# Mutating a minibinder against a RiboL-PSP-HEPN domain-containing protein

The target is a bacterial RiboL-PSP-HEPN domain-containing protein.

Target sequence: MPRKLGLKKSALEFMQEALEIRAFLEMAKSSMSDQHVTWAYEYGILRLYRSFEALMLDLLVGALNHDTSAISQQTGIDFPKHLTAEVCEYLVTNGKGFDFQGRDGLIKTIKRFVQDDHYLCEVVKQPKYKVTLEQLSALRNYAAHDSEHAKDRAKNAVDQQKIGTAGGWLKSEDRLEKIIDKLGEFAREIEERAPY

Starting binder: GKTVDEAIAMFELMLAALRMLLKIAEDPELRRQLRAVHRLVERALRRYLASGGDEALDPALQREIFAAIREINPAIEARAEKHTREAQ

Here is the predicted structure of the unmutated complex.
Amino acid sequence: MPRKLGLKKSALEFMQEALEIRAFLEMAKSSMSDQHVTWAYEYGILRLYRSFEALMLDLLVGALNHDTSAISQQTGIDFPKHLTAEVCEYLVTNGKGFDFQGRDGLIKTIKRFVQDDHYLCEVVKQPKYKVTLEQLSALRNYAAHDSEHAKDRAKNAVDQQKIGTAGGWLKSEDRLEKIIDKLGEFAREIEERAPY
Amino acid sequence: GKTVDEAIAMFELMLAALRMLLKIAEDPELRRQLRAVHRLVERALRRYLASGGDEALDPALQREIFAAIREINPAIEARAEKHTREAQ
């Protein structure tokens, strides 16, 4: 029998993964050259983004598993009250992969699958997470693609006219750690609000 | 109104749902009905994309899509519910 999605557990697992990334960065700073520490920070944002996407996917799948009314209203299809996690994942990912583009893309994705008064909508829209979610997306893209377009988007997200590498920016003044900590705060709020 | 991106996402959600239902449907008549609705939704999306999002969905086509869904909804709900029980 498939396990019921534990949304509080998924949030706690994200917080643990965030702490592990933080510990990795501390080890890198104490034992690697400056250039290699920069690479470690680029890997860190990539890893953090992947973990955050996994959390959001779990939360959306759990929301659909619990309440199909939003998608039933939007599609006109009378979904039963409960769908398997497998079916819910197919609907959220469109059979492809889970992908969103920045904070606004994440909000649009959430609103597609849940009612407007759902706690996911409330938490993700809070102004205190706006900068973090924008920087997470832009800096991860810059770290992954190293293109002029990604660099320009990163400059906008950090509100700077010049930026070096993604890793360099994230390493300076513990900026990746600040993003990690704010996402940990996000996940704690999810854990407190999730119904199970 | 919805933005162009939101409208496209809604069409794609409908198509994904119909594809998923086709993967689990066993009854030939239900499968035929699901394919027919899928084609209508595909046509609607293609027209919407061709217009650049400037053209409203054809009201007759829109009515046809929702009427077809309403007709098969009891069978959809029953099959999806059975599928959930079988997976447990």
């Amino acid at each position: 029998m498939p396990r019921k999605l534990g949304l509080k557990k998924s949030a706690l697992e994200f917080m643990q993964e965030a702490l592990e990334i933080r510990a990795f960065l501390e080890m890198a700073k104490s034992s690697m050259s400056d250039q290699h520490v920069t690479w470690a920070y680029e890997y860190g944002i990539l890893r953090l983004y992947r973990s955050f996407e996994a959390l959001m996917l779990d939360l959306l799948v759990g929301a659909l598993n619990h309440d199909t009314s939003a998608i039933s209203q939007q599609t006109g299809i009378d979904f039963p009250k409960h769908l398997t996690a497998e079916v819910c994942e197919y609907l959220v990912t469109n059979g492809k992969g889970f992908d969103f583009q920045g904070r606004d893309g994440l909000i649009k994705t959430i609103k597609r699958f849940v009612q407007d008064d759902h706690y996911l909508c409330e938490v993700v829209k809070q102004p205190k997470y706006k900068v973090t979610l924008e920087q997470l997306s832009a800096l991860r893209n810059y770290a992954a693609h190293d293109s002029e377009h990604a660099k320009d988007r990163a400059k906008n997200a950090v509100d700077q006219q010049k930026i070096g590498t993604a890793g360099g920016w994230l390493k300076s003044e513990d900026r990746l750690e600040k993003i990690i900590d704010k996402l940990g705060e996000f996940a704690r709020e999810i854990e407190e609000r999730a119904p199970y | 109104g919805k933005t162009v991106d939101e409208a496209i996402a809604m069409f794609e959600l409908m198509l994904a749902a119909l594809r998923m239902l086709l993967k689990i449907a066993e009854d030939p008549e239900l499968r035929r009905q699901l394919r027919a609705v899928h084609r209508l939704v595909e046509r609607a999306l293609r027209r919407y994309l061709a217009s650049g999002g400037d053209e409203a969905l054809d009201p007759a086509l829109q009515r046809e899509i929702f009427a077809a869904i309403r007709e098969i909804n009891p069978a959809i709900e029953a099959r999806a519910e059975k599928h959930t029980r079988e997976a447990q």

All structures and effects on binding described here are computer predictions, not laboratory measurements.

Trial 1. A9E puts an acidic side chain on the binder's first helix, where alanine rests against target R112. Introduced into the starting design, it produces a predicted loss in binding. The variant has no reliable pose from which to read contacts. Glutamate beside arginine looks attractive on paper, but this spot may suit a small side chain better.

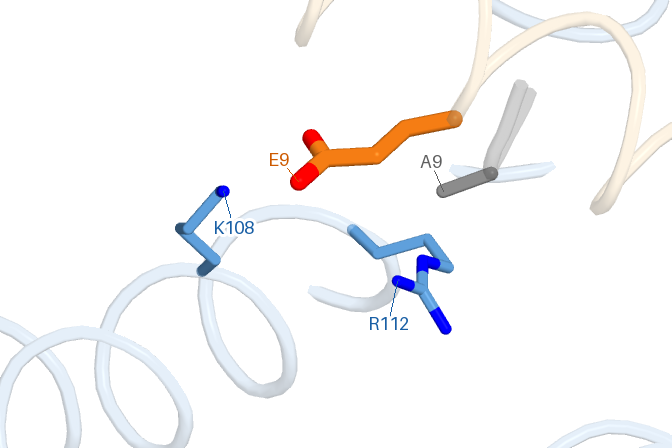
A9E with target K108 and R112, showing the old side chain in gray, the new one in orange and target residues in blue. Each close-up shows one of several predicted models, with close polar atoms joined by dashes; only those that persist from model to model count as bonds in the text.

Trial 2. A16R swaps a helix 1 alanine that touches target N94 for a long, positively charged arginine. My guess, going by the prediction, is that it weakens binding greatly. The binder can no longer be placed with confidence, perhaps because arginine brings more length and charge than the site can accommodate.

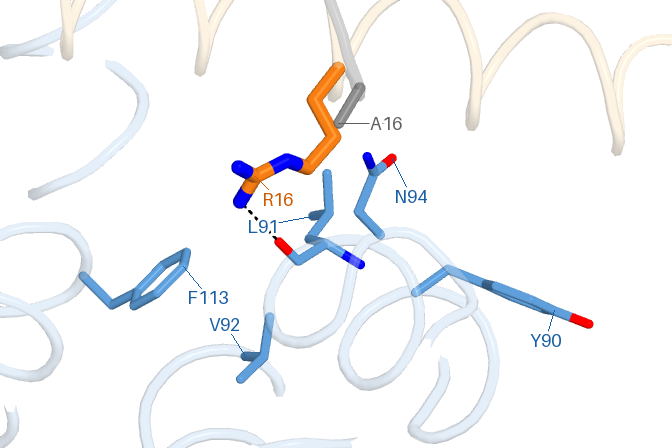
A16R with target Y90, L91, V92, N94 and F113.

Trial 3. N73Y changes a helix 3 asparagine that lies against target I77 and D78, hydrogen bonding to the backbone of G76 and D78 and to the D78 side chain. The short version: likely much worse binding, as modelled. No dependable pose emerges. A tyrosine ring probably cannot reproduce the bonds that a compact amide makes with this target loop.

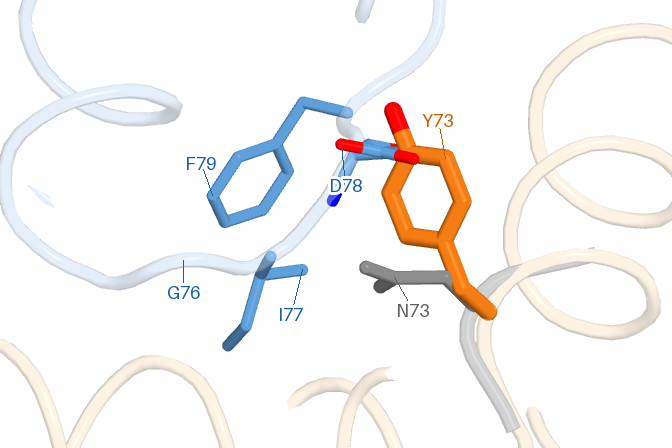
N73Y laid onto the earlier design's pose, with target G76, I77, D78 and F79.

Trial 4. R19I replaces a helix 1 arginine that hydrogen bonds to target N94. With this mutation on the binder, predicted binding is sharply down against the best design so far. The new contacts are uncertain, but isoleucine has neither arginine's reach nor a side chain able to hydrogen bond, so losing the link to N94 is a plausible cause.

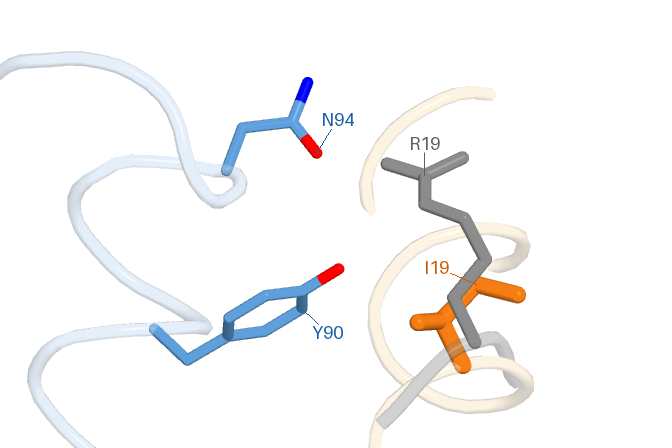
R19I laid onto the earlier design's pose, with target Y90 and N94.

Trial 5. L13V shortens a helix 1 leucine nestled among target I71, T75, R112 and F113. Computed binding strength for the variant seems lower than for the best design so far. Its placement on the target is unresolved. Valine is still hydrophobic, but it may be too short to fill this patch, and it is generally less comfortable in a helix.

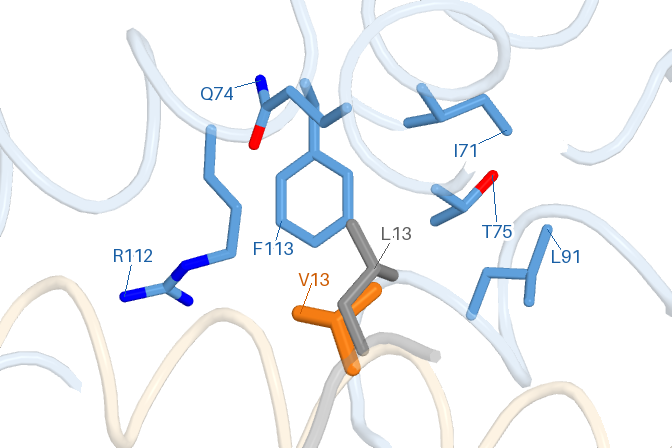
L13V laid onto the earlier design's pose, with target I71, Q74, T75, L91, R112 and F113.

Trial 6. A17W puts tryptophan in place of a helix 1 alanine that only grazes target I77, F79 and L91. Our calculations indicate that it disfavors complex formation. They offer no trustworthy arrangement of the two proteins. Light contact with hydrophobic neighbors can suggest a cavity to fill, but any space here is probably too small for a double ring.

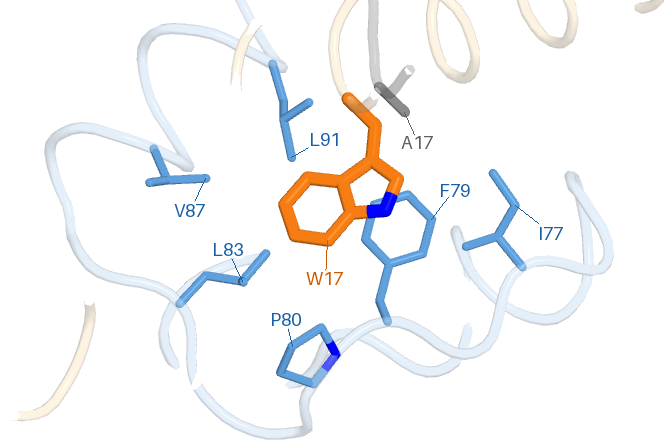
A17W with target I77, F79, P80, L83, V87 and L91.

Trial 7. A9W returns to the binder alanine beside target R112, this time with an aromatic side chain. Introduced into the best design so far, still the starting sequence, it produces a large predicted loss in binding. The bound geometry is unclear. Since glutamate and tryptophan both do worse despite their different chemistry, limited room is a reasonable inference.

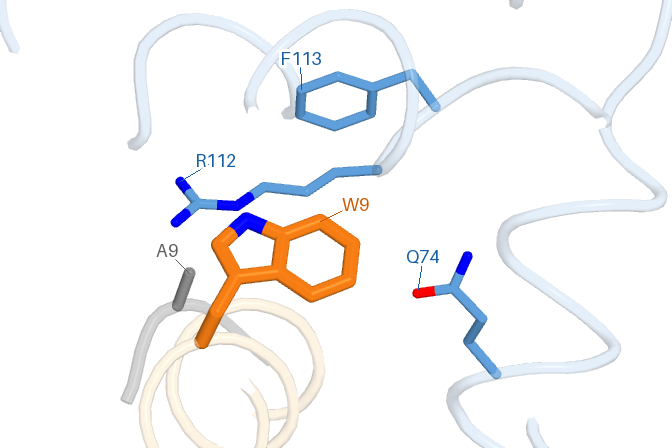
A9W with target Q74, R112 and F113.

Trial 8. M14Q exchanges a helix 1 methionine that leans on target T75 for a polar residue of similar length. My reading of the prediction is that it strengthens binding, and the mutation is carried forward. Q14 keeps the contact with T75 and adds a hydrogen bond to its backbone. The gain likely comes from making that bond without giving up the packing.

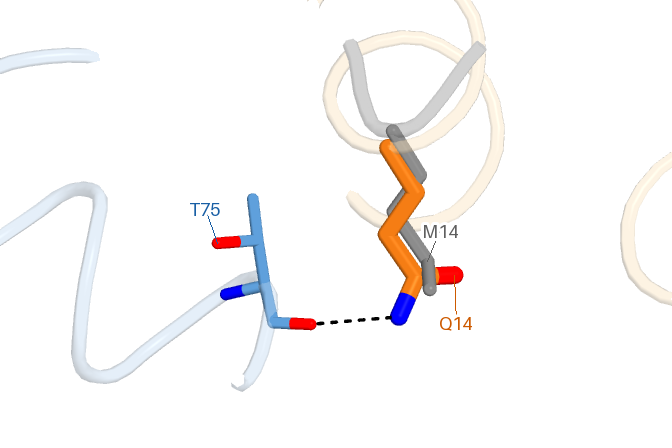
M14Q with target T75.

Trial 9. T84H alters the binder's T84 on helix 3, which touches the target residue that happens also to be T84. In short: likely worse binding, according to the prediction. The histidine spreads across target H82, L83 and T84, while binder L13 loses touch with target I71. The ring may shift the binder enough to trade local contact for a poorer fit elsewhere.

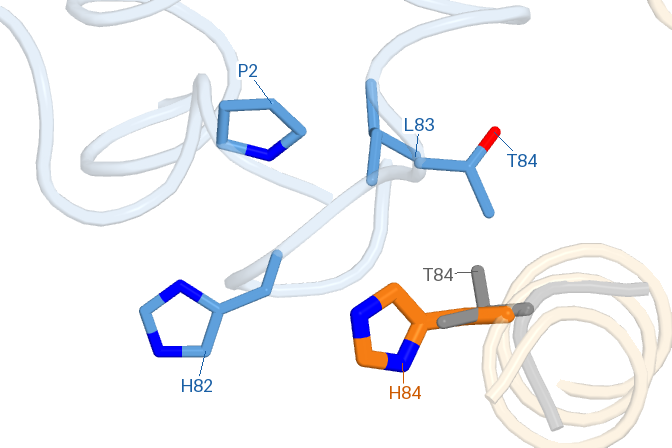
Binder T84H with target P2, H82, L83 and T84.

Trial 10. A16T gives the binder alanine next to target N94 an extra methyl and a hydroxyl. With A16T on the binder, modelled binding is up against the best design so far, and it joins M14Q. The threonine sits against target Y90, L91 and N94 and hydrogen bonds to N94. Set beside A16R, this suggests room for a small polar addition but not a long, charged one.

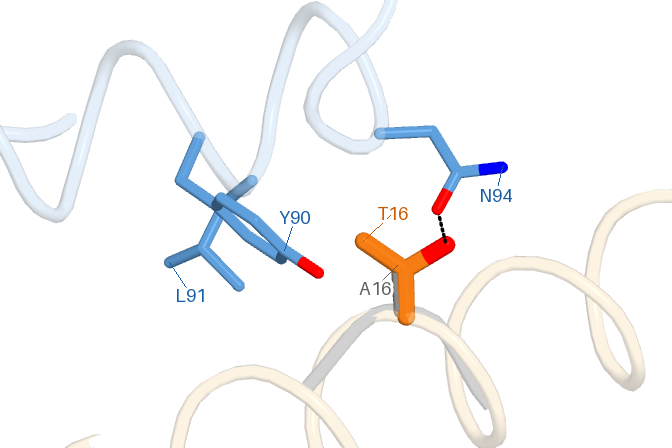
A16T with target Y90, L91 and N94.

Trial 11. L13Q places a polar amide where the binder's leucine meets target I71, T75, R112 and F113. Predicted binding strength seems far lower than for the best design so far. No pose is convincing enough to inspect. Together with L13V, the result suggests that this largely hydrophobic patch needs both leucine's reach and its nonpolar character.

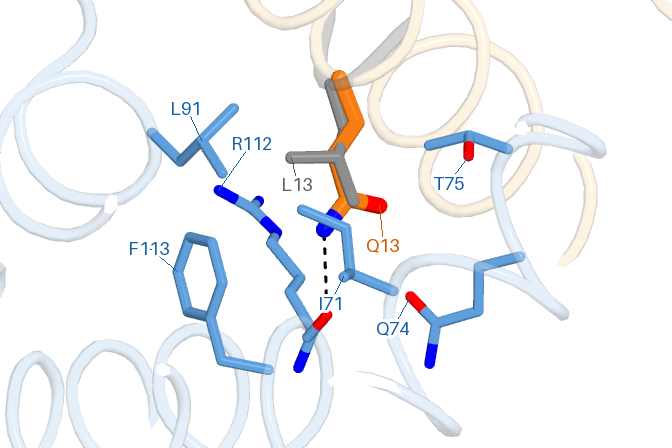
L13Q with target I71, Q74, T75, L91, R112 and F113.

Trial 12. E77W replaces a helix 3 glutamate that touches target P80 and sits near the like charge of target D78. Our calculations indicate that the change disfavors complex formation. The tryptophan hydrogen bonds to the D78 backbone and contacts target F79, P80 and L83. Binder I69 also picks up target G76, and binder H83 engages target T84 and V87. However, binder I76 parts from target I77, and binder A80 and E81 from target P80. That lost packing may outweigh the additions.

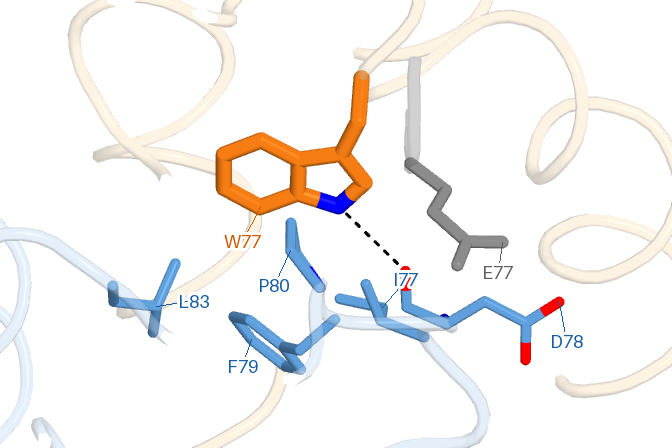
E77W with target I77, D78, F79, P80 and L83.

Trial 13. T84N revisits the binder threonine, which now both touches target T84 and hydrogen bonds to the backbone of target H82. Introduced into the best design so far, it produces a predicted gain in binding and is kept alongside M14Q and A16T. The asparagine hydrogen bonds to the target backbone at both H82 and T84, and rests against target P2. A small amide seems to match this stretch of backbone better than threonine or the bulkier histidine.

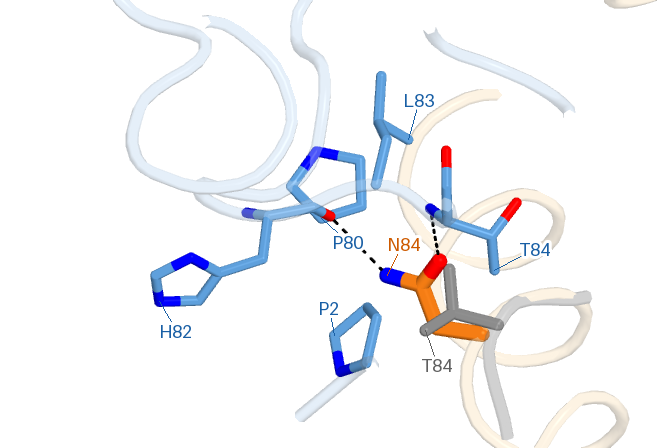
Binder T84N with target P2, P80, H82, L83 and T84.

Trial 14. N73F substitutes a nonpolar ring for the binder asparagine that hydrogen bonds to target G76 and D78 and touches I77. My guess from the modelling is that it weakens binding severely. As with tyrosine, the binder's position is left in doubt. Both rings add bulk and remove the amide, and either change could be responsible.

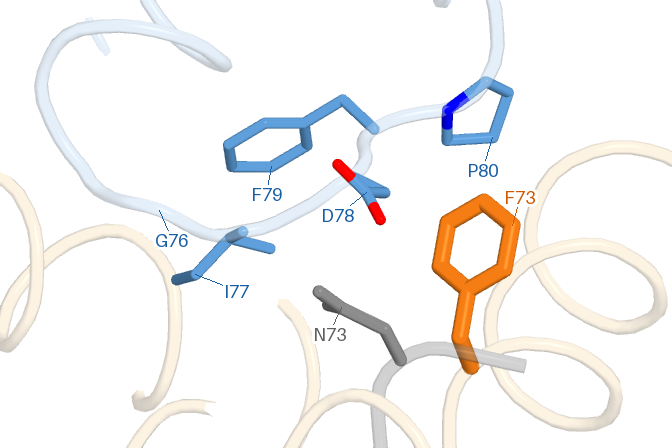
N73F with target G76, I77, D78, F79 and P80.

Trial 15. A80L enlarges a helix 3 alanine that lies against target P80. The short version: likely no change in predicted binding, so alanine stays. Leucine reaches target F79 and L83 as well as P80, but binder L13 loses target R112 and F113, and binder M20 loses target L91. Gains on one helix appear to be offset by losses on the other.

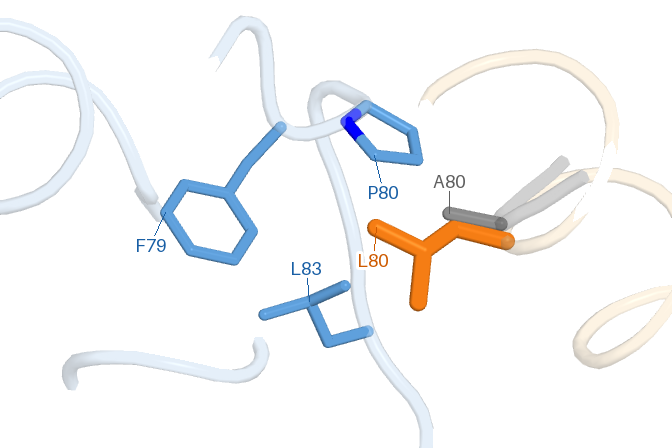
A80L with target F79, P80 and L83.

Trial 16. K23I turns a helix 1 lysine resting on target Y90 into a branched, uncharged residue. With K23I on the binder, computed binding is about flat against the best design so far, which keeps its lysine. Isoleucine touches Y90 too, suggesting that this contact relies on hydrocarbon that either side chain can supply.

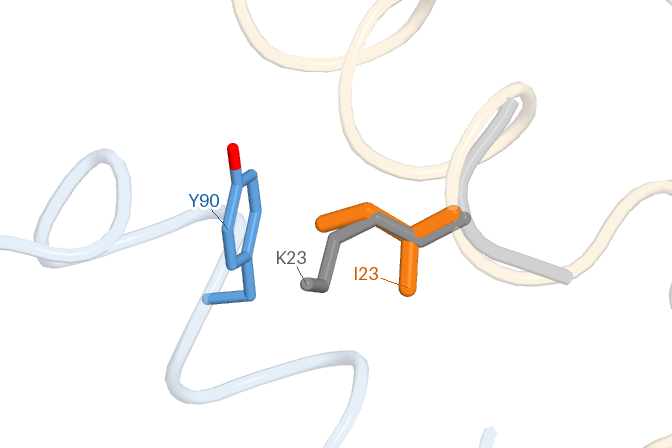
K23I with target Y90.

Trial 17. E81Q removes the charge from a helix 3 glutamate in contact with target P80. Predicted binding strength seems roughly level with the best design so far, and the mutation is not kept. Glutamine has nearly the same shape and makes the same contact, so charge probably matters little here.

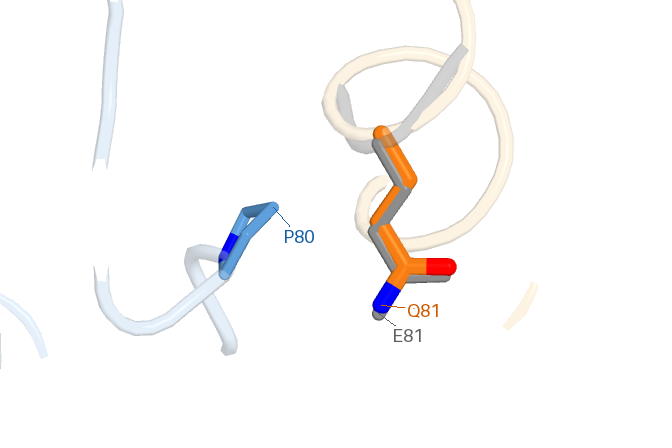
E81Q with target P80.

The best design overall carries M14Q, A16T and T84N. It has a confidently modelled interface and is predicted to bind far better than the starting design.

Final binder: GKTVDEAIAMFELQLTALRMLLKIAEDPELRRQLRAVHRLVERALRRYLASGGDEALDPALQREIFAAIREINPAIEARAEKHNREAQ

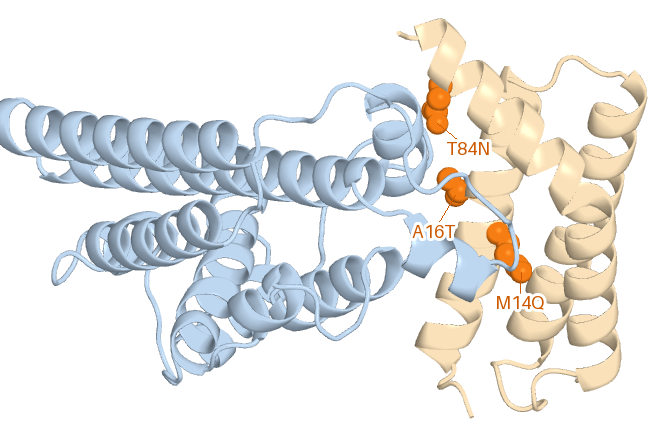
The whole final complex, with the target in pale blue, the binder in pale orange and the side chains changed by M14Q, A16T and T84N as orange spheres.

So what does this target want from a binder? The predictions favor hydrophobic packing supported by compact hydrogen-bonding side chains, supplied by helices 1 and 3. On helix 1, position 13 prefers leucine against target I71, T75, R112 and F113. Glutamine at 14 reaches the backbone of target T75, while threonine at 16 and arginine at 19 both hydrogen bond to target N94. On helix 3, asparagine is favored at 73, for target G76 and D78, and at 84, for the backbone of target H82 and T84.

In the final model, binder M20 also covers target V87, Y90 and L91, binder L18, L21, I69 and I76 gather around target I77, and binder D5 forms a salt bridge with target K108, though no trial tests these positions. Binder positions 23, 80 and 81 each tolerate the one substitution tried, with no clear benefit.

The predictions favor keeping alanine at binder positions 9 and 17, and avoiding a shorter or polar residue at 13, arginine at 16, isoleucine at 19 and aromatic rings at 73, 77 and 84. Extra contact from a bulky side chain can cost packing elsewhere, whereas each predicted gain here adds a hydrogen bond with only a modest change in size.